# Tuning a minibinder against a DUF1236 protein

The target is a DUF1236 domain-containing protein from Hyphomicrobiales.

Target sequence: MCRRFAFLFFAVFFAAGSALAQSNGAAAPPTQKPEAAPRISGEQENKIRHTVRNAKVDHVAKIDIPLRVGAEVPRNLHFYPFPKEVAEIVPEYGNYFYVVAAEKIVVIDPLSYRIVAILPA

Starting binder: SRAARIKDLHKQISDNTSAMADFRPKHGLDGKGPEDPEARAANEAEPEAMRARHRELRRQLREAQQ

In silico complex, binder last:
Amino acid sequence: MCRRFAFLFFAVFFAAGSALAQSNGAAAPPTQKPEAAPRISGEQENKIRHTVRNAKVDHVAKIDIPLRVGAEVPRNLHFYPFPKEVAEIVPEYGNYFYVVAAEKIVVIDPLSYRIVAILPA
Amino acid sequence: SRAARIKDLHKQISDNTSAMADFRPKHGLDGKGPEDPEARAANEAEPEAMRARHRELRRQLREAQQ
């Protein structure tokens, strides 16, 4: 009866120092595309303009941001809801605020306070 | 039906949007804020709850439209 098992134990002792480095400036990948209001017909736009003009809301005298889709607006403005007539024509506009500034109707998402559409006033 | 669900969600979102827009000037969130700091803090908490509801309703609308 010959039983020969040589066990070579090669122990490599490596102190596993797990250094968890927290970097400042977490980079969340930008998965969010700019939100924009749905396209509307010229007739729908004219009805919205007429309805807003008849509402005679206060105009924003000065706005210090570029007026373009995706721009964030100051939150200390008087935001208006669209009249129900507008939401009946374009239901998605019922989701948004507006202000009148620089002879434009500026349509704003109430969640982000970013411009989603700009219409001539 | 799906169409009825979408129409109902649009109405709920529109009502929520109007409520947020009406709340803001009544509570000084349009740059005419209350002078009392305690009233100011309470006003800030209410808009966040309304925005959270708006966000959830829009999530449901996106799911219904798929």

All structures here are computer models, and every effect on binding is predicted from them rather than measured.

## Round 1: S14D

Problem: S14, on the binder's first helix, rests against the target's G94. What does the mutation S14D do?

Solution: It is predicted to destabilize the complex severely. The model cannot place the mutant reliably, so there are no new contacts to interpret. One possibility is that a charge held so close to the helix is hard to accommodate beside G94. The starting design remains the template.

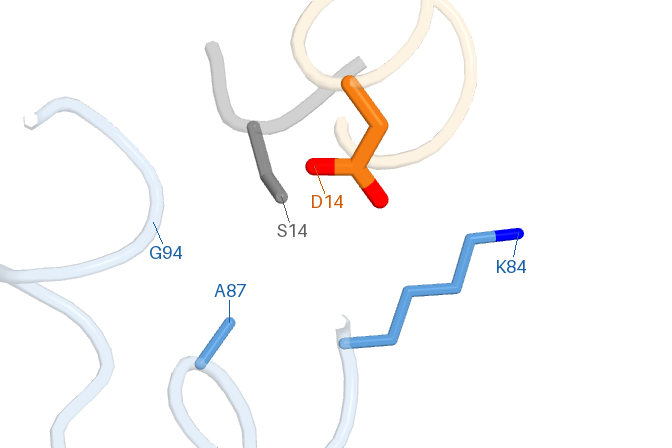
S14D near the target's K84, A87 and G94, with the old side chain in gray, the new one in orange and target residues in blue. The close-ups each come from a single predicted structure, whose polar contacts are dashed; the discussion ignores those that don't recur across predictions.

## Round 2: I13Y

Problem: The neighboring binder residue, I13, lies against the target's N95. How does tyrosine fare here?

Solution: By the model, I13Y is less likely to bind, and it is dropped. Y13 touches the same N95 and finds no other partner. The contacts don't explain the loss, though a large ring may fit less neatly than compact isoleucine.

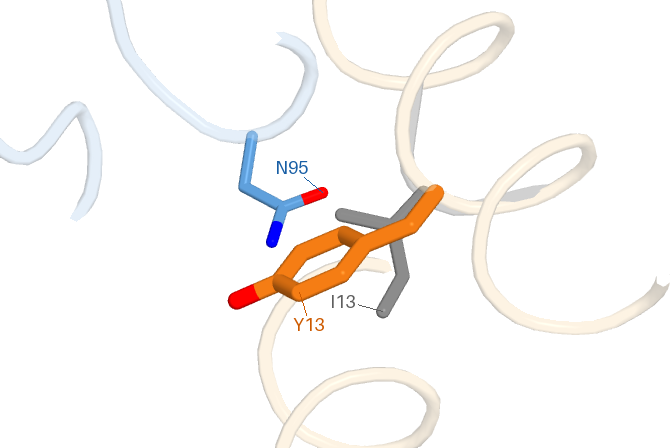
I13Y beside the target's N95.

## Round 3: R55K

Problem: R55, on the binder's second helix, leans on the target's L111. What happens with lysine instead?

Solution: Predicted binding is essentially unchanged, and the template keeps R55. K55 also meets L111, probably because both side chains offer a hydrocarbon stem for the leucine to lie against.

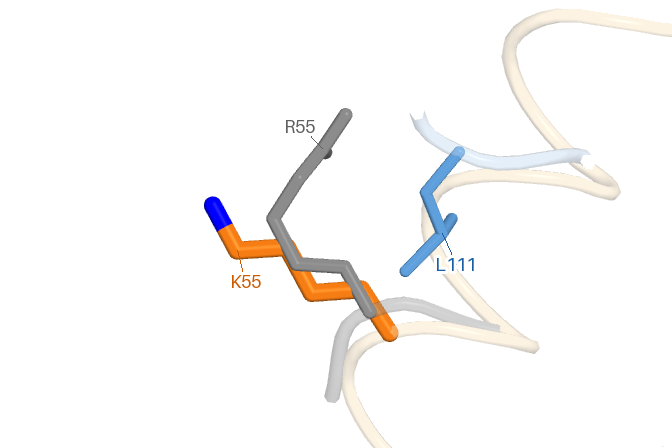
R55K with the target's L111.

## Round 4: S18I

Problem: S18, in the binder's first helix, touches the target's P81. What comes of swapping it for a branched, hydrophobic isoleucine?

Solution: The mutant is about as likely to bind as the template, by the model, and is not adopted. I18 contacts both P81 and K84 on the target. The binder's D15 gains a salt bridge to K84, but its K11 brings a like charge near that lysine, and its A21 loses the target's Y80. These changes may cancel out.

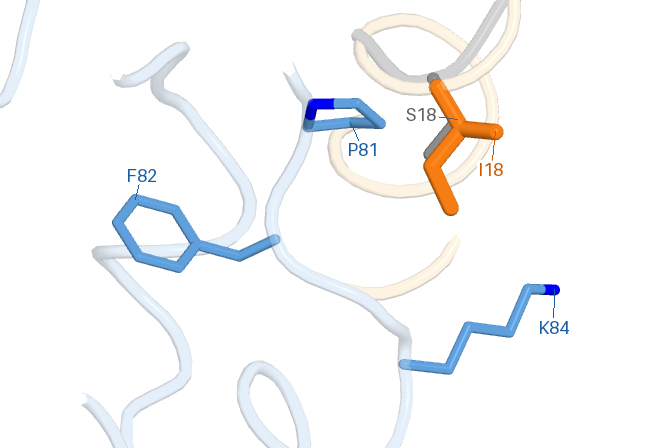
S18I alongside the target's P81, F82 and K84.

## Round 5: R58W

Problem: R58, on the binder's second helix, forms a salt bridge with the target's D109 and contacts L111. How does tryptophan compare?

Solution: R58W is predicted to diminish binding, so R58 stays. W58 lies against the target's N95 and keeps neither original contact. A neutral ring cannot form the salt bridge, which is the likely cost.

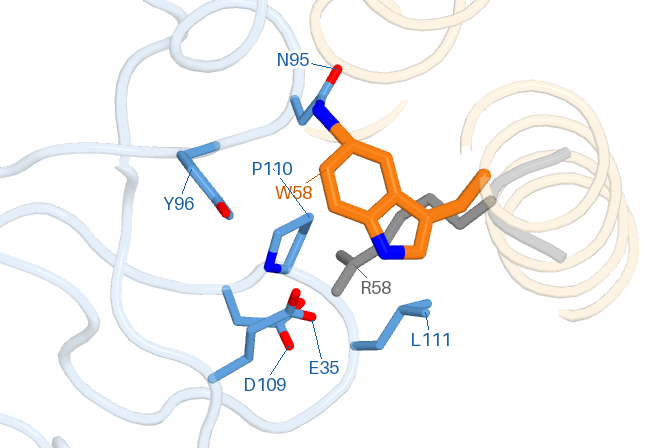
R58W among the target's N95, Y96, D109, P110 and L111.

## Round 6: L29W

Problem: L29, in the loop between the binder's helices, only grazes the target's R75 and N76. What is the effect of a tryptophan there?

Solution: The mutation is predicted to destabilize the complex and is set aside. W29 does reach the target's H78, so the contacts offer no clear cause. Leucine may matter more for the shape of the binder's own loop.

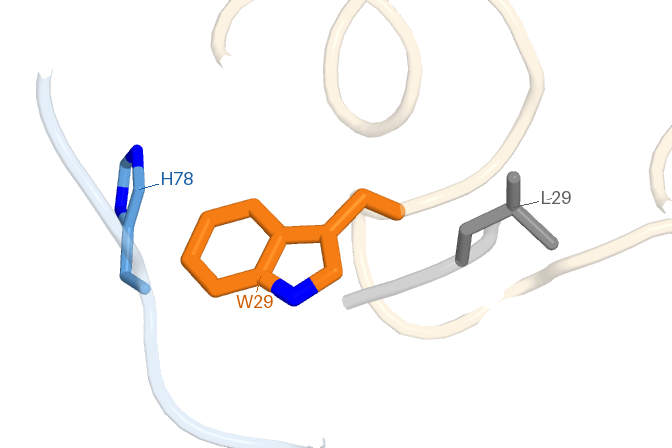
L29W near the target's H78, with the old binder overlaid on the new pose.

## Round 7: S18W

Problem: The binder's S18 still touches only the target's P81. What does tryptophan do in its place?

Solution: S18W is predicted to boost binding and becomes the template. W18 lies across the target's P81 and P83 and hydrogen-bonds to the backbone of F82. Two contacts are lost, from binder T17 to target Y96 and from binder A21 to target Y80.

Isoleucine made no difference here, so hydrophobicity alone seems insufficient. Tryptophan offers a flat face that suits proline rings, plus an NH that can donate a hydrogen bond.

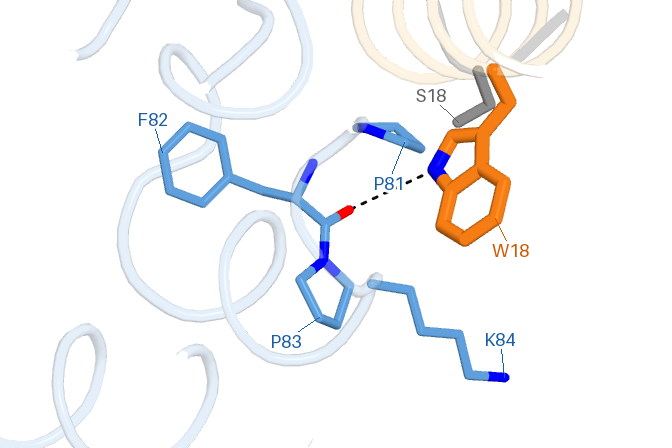
S18W with the target's P81, F82, P83 and K84.

## Round 8: R24A

Problem: R24, on the binder's first helix, hydrogen-bonds to the target's Y113 and to the backbone of R75 and L77, while resting against F79 and F97. What follows from trimming it to alanine?

Solution: Binding is predicted to diminish, and the template retains R24. A24 makes no lasting contact with the target, and the binder's R51 also loses touch with the target's P110. Arginine probably does two jobs here, covering aromatic rings with its stem and bonding through its tip.

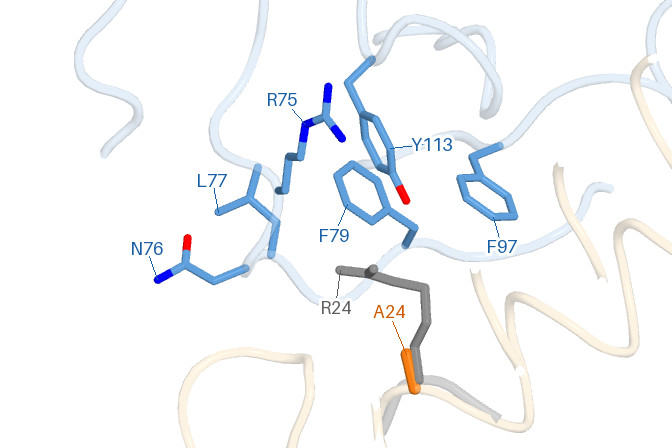
R24A facing the target's R75, N76, L77, F79, F97 and Y113.

## Round 9: L29M

Problem: In the current template, the binder's L29 skims the target's R75, N76 and L77. How does methionine, similar in size but more flexible, perform?

Solution: The model rates L29M less likely to bind, so it is not kept. M29 brushes the same residues, while binder R51 loses its contact with target P110. The cause is unclear, although a role for leucine in shaping the loop would fit.

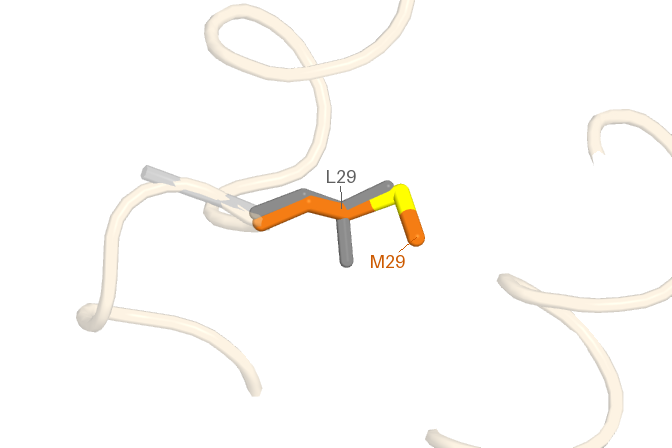
L29M, with no target residue close enough to be drawn.

## Round 10: A21I

Problem: A21, on the binder's first helix, sits against the target's P81 and F97. What happens when it grows to isoleucine?

Solution: The complex is predicted to be strongly destabilized, and A21 stays. I21 adds the target's Y80 to those contacts, but its binder neighbors suffer. W18 loses its hydrogen bond to F82, R24 leaves F97, and P25 leaves H78. The extra bulk probably wedges the helix away from the target.

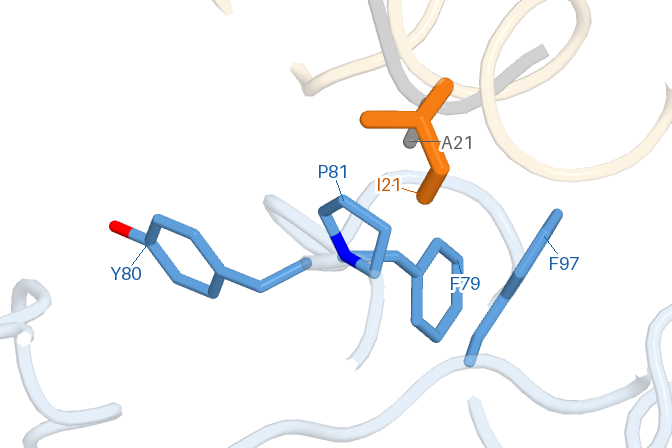
A21I against the target's F79, Y80, P81 and F97.

## Round 11: L29R

Problem: The binder's L29 has only glancing contact with the target's R75, N76 and L77. What about a long, charged arginine?

Solution: L29R is predicted to diminish binding, leaving the template as it is. R29 reaches the target's H78, but the binder's P25 and D30 both lose that histidine, and its R51 loses the target's P110. With aromatic, flexible and charged replacements all faring worse, leucine may be supporting the loop itself.

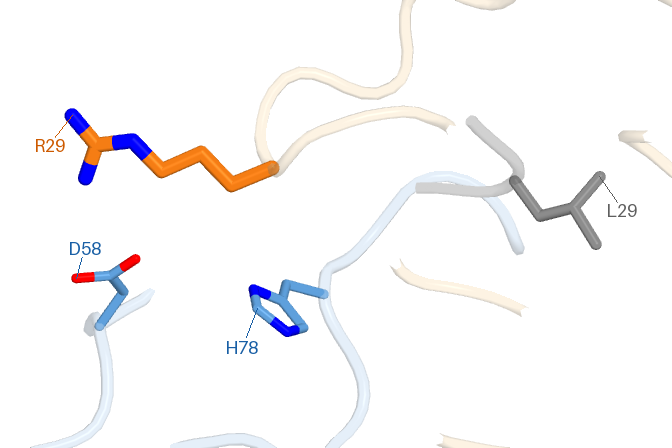
L29R with the target's D58 and H78, the old binder overlaid on the new pose.

## Round 12: P47L

Problem: P47, in the binder's second helix, has no persistent contact with the target. What does leucine change?

Solution: P47L is predicted to stabilize the complex, and it joins S18W in the template. L47 only brushes the target's Y113. One turn along, however, the binder's R51 trades its packing against the target's P110 for hydrogen bonds to the backbone of P110 and L111. Binder R24 gives up its bond to Y113, and binder D30 its packing against the target's H78.

The benefit is probably indirect. Proline lacks the backbone NH that helices rely on, so leucine may make the helix more regular and position R51 better.

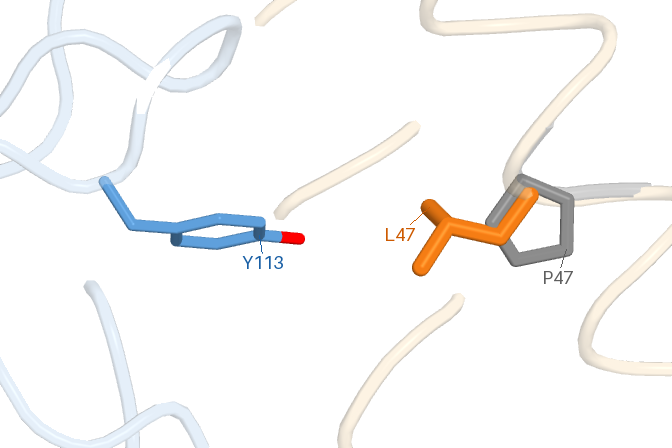
P47L near the target's Y113, with the old binder overlaid on the new pose.

## Round 13: S14Q

Problem: The binder's S14 now makes only faint contact with the target's G94. How does glutamine do?

Solution: Predicted binding holds about steady, so the template keeps serine. Q14 settles against the target's A87 and G94. Since this larger, neutral residue is tolerated, aspartate's trouble on the earlier template probably came from charge or shape rather than bulk.

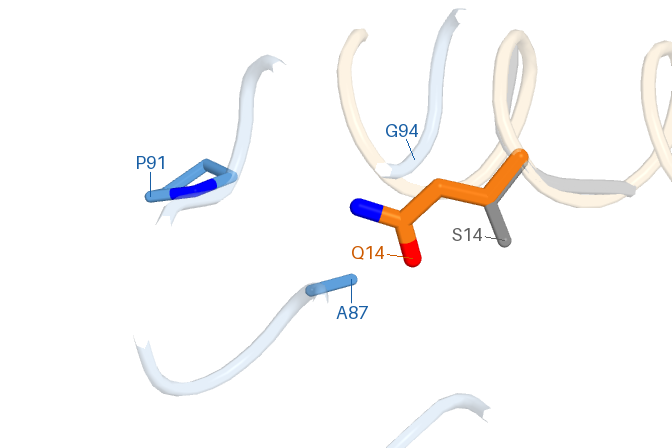
S14Q by the target's A87, P91 and G94, with the old binder overlaid on the new pose.

## Round 14: R51F

Problem: The binder's R51 hydrogen-bonds to the backbone of the target's P110 and L111, but also sits near the target's positively charged R75. What is the net effect of phenylalanine?

Solution: R51F is less likely to bind, by the model, and is discarded. F51 lies against the target's Y113, binder R24 regains its hydrogen bond to that tyrosine, and binder W18 adds packing against the target's F82. The two lost backbone bonds appear to be worth more than these gains and the relief from charge repulsion.

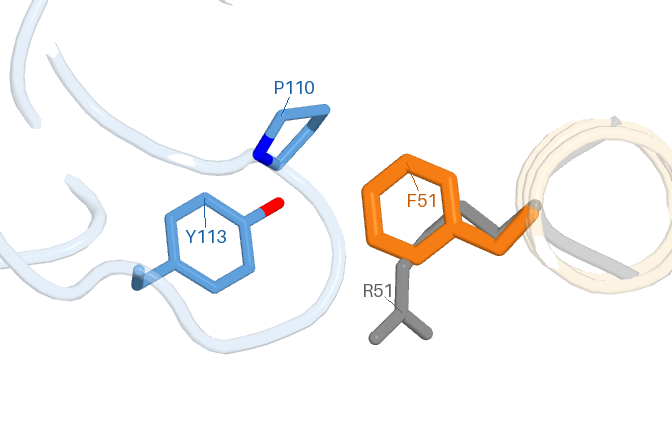
R51F with the target's P110 and Y113, the old binder overlaid on the new pose.

## Round 15: A21R

Problem: The binder's A21 nestles against the target's P81 and F97. How does arginine fare in that spot?

Solution: A21R is predicted to diminish binding sharply and is not carried forward. R21 hydrogen-bonds to the target's H78 and the backbone of F79, and touches Y80, P81 and F97. Binder R24 recovers its bond to Y113, while binder P25 loses H78. Despite the added contacts, the result echoes isoleucine and suggests that this site has room only for a small side chain.

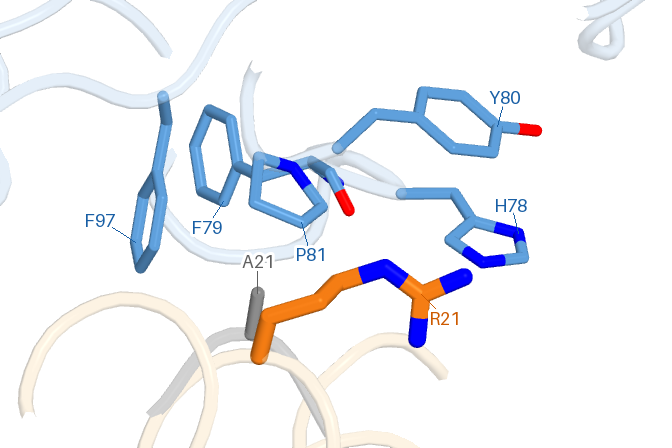
A21R among the target's H78, F79, Y80, P81 and F97.

## Round 16: D30L

Problem: D30, in the binder's loop, lightly brushes the target from R75 to H78. What does a hydrophobic leucine do there?

Solution: The complex is predicted to be about as stable as before, and D30 stays. L30 rests on the target's H78, binder S14 gains a hydrogen bond to the target's K84, and binder R51 no longer sits close to R75. Against that, binder R24 loses the target's F97, so the exchange may be roughly even.

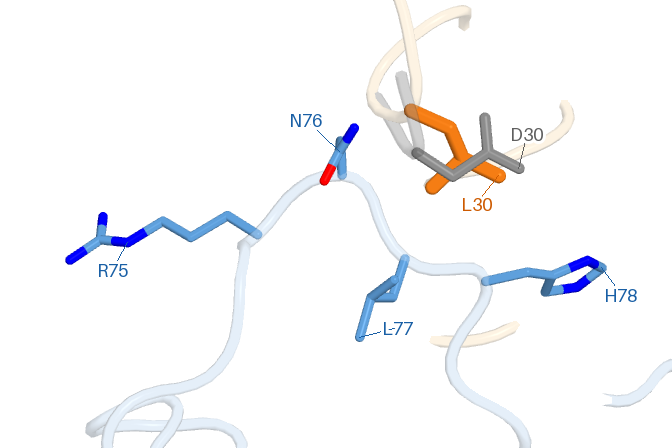
D30L beside the target's R75, N76, L77 and H78.

## What the target wants

The best design carries S18W and P47L. By the model, it is far more likely to bind than the starting design, and its interface is predicted with confidence.

Final binder: SRAARIKDLHKQISDNTWAMADFRPKHGLDGKGPEDPEARAANEAELEAMRARHRELRRQLREAQQ

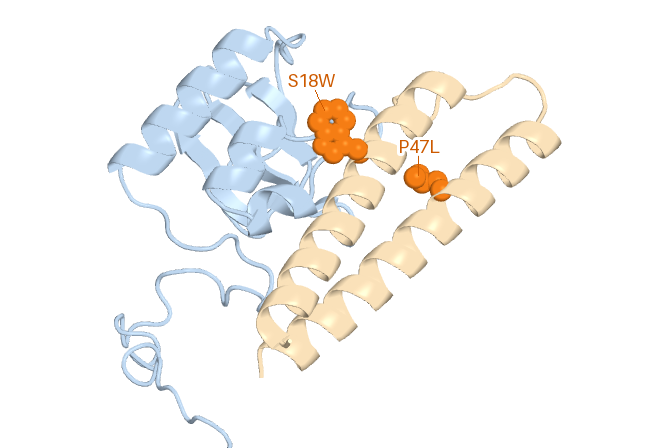
The final complex, with the target in pale blue, the binder in pale orange and the side chains that differ from the start as orange spheres.

On the binder's first helix, the predictions favor tryptophan at 18 to cover the target's P81 and P83 and bond to the backbone of F82. They favor a small alanine at 21 against P81 and F97, and arginine at 24 to span F79 and F97 and reach the target's backbone. Isoleucine is preferred to tyrosine at 13, and neutral serine or glutamine suits 14.

On the second helix, they favor leucine over proline at 47, arginine at 51 for the backbone of the target's P110 and L111, and arginine at 58 to pair with its D109. Either arginine or lysine serves at 55. In the loop, leucine is preferred at 29, while 30 accepts aspartate or leucine. The binder's H10, T17, M20, P25 and H54 also carry the modelled interface, but alternatives to them are untested.

The predictions argue most strongly against aspartate at binder position 14 and bulk at 21, and also against replacing the hydrogen-bonding or salt-bridging arginines at 24, 51 and 58 with nonpolar side chains.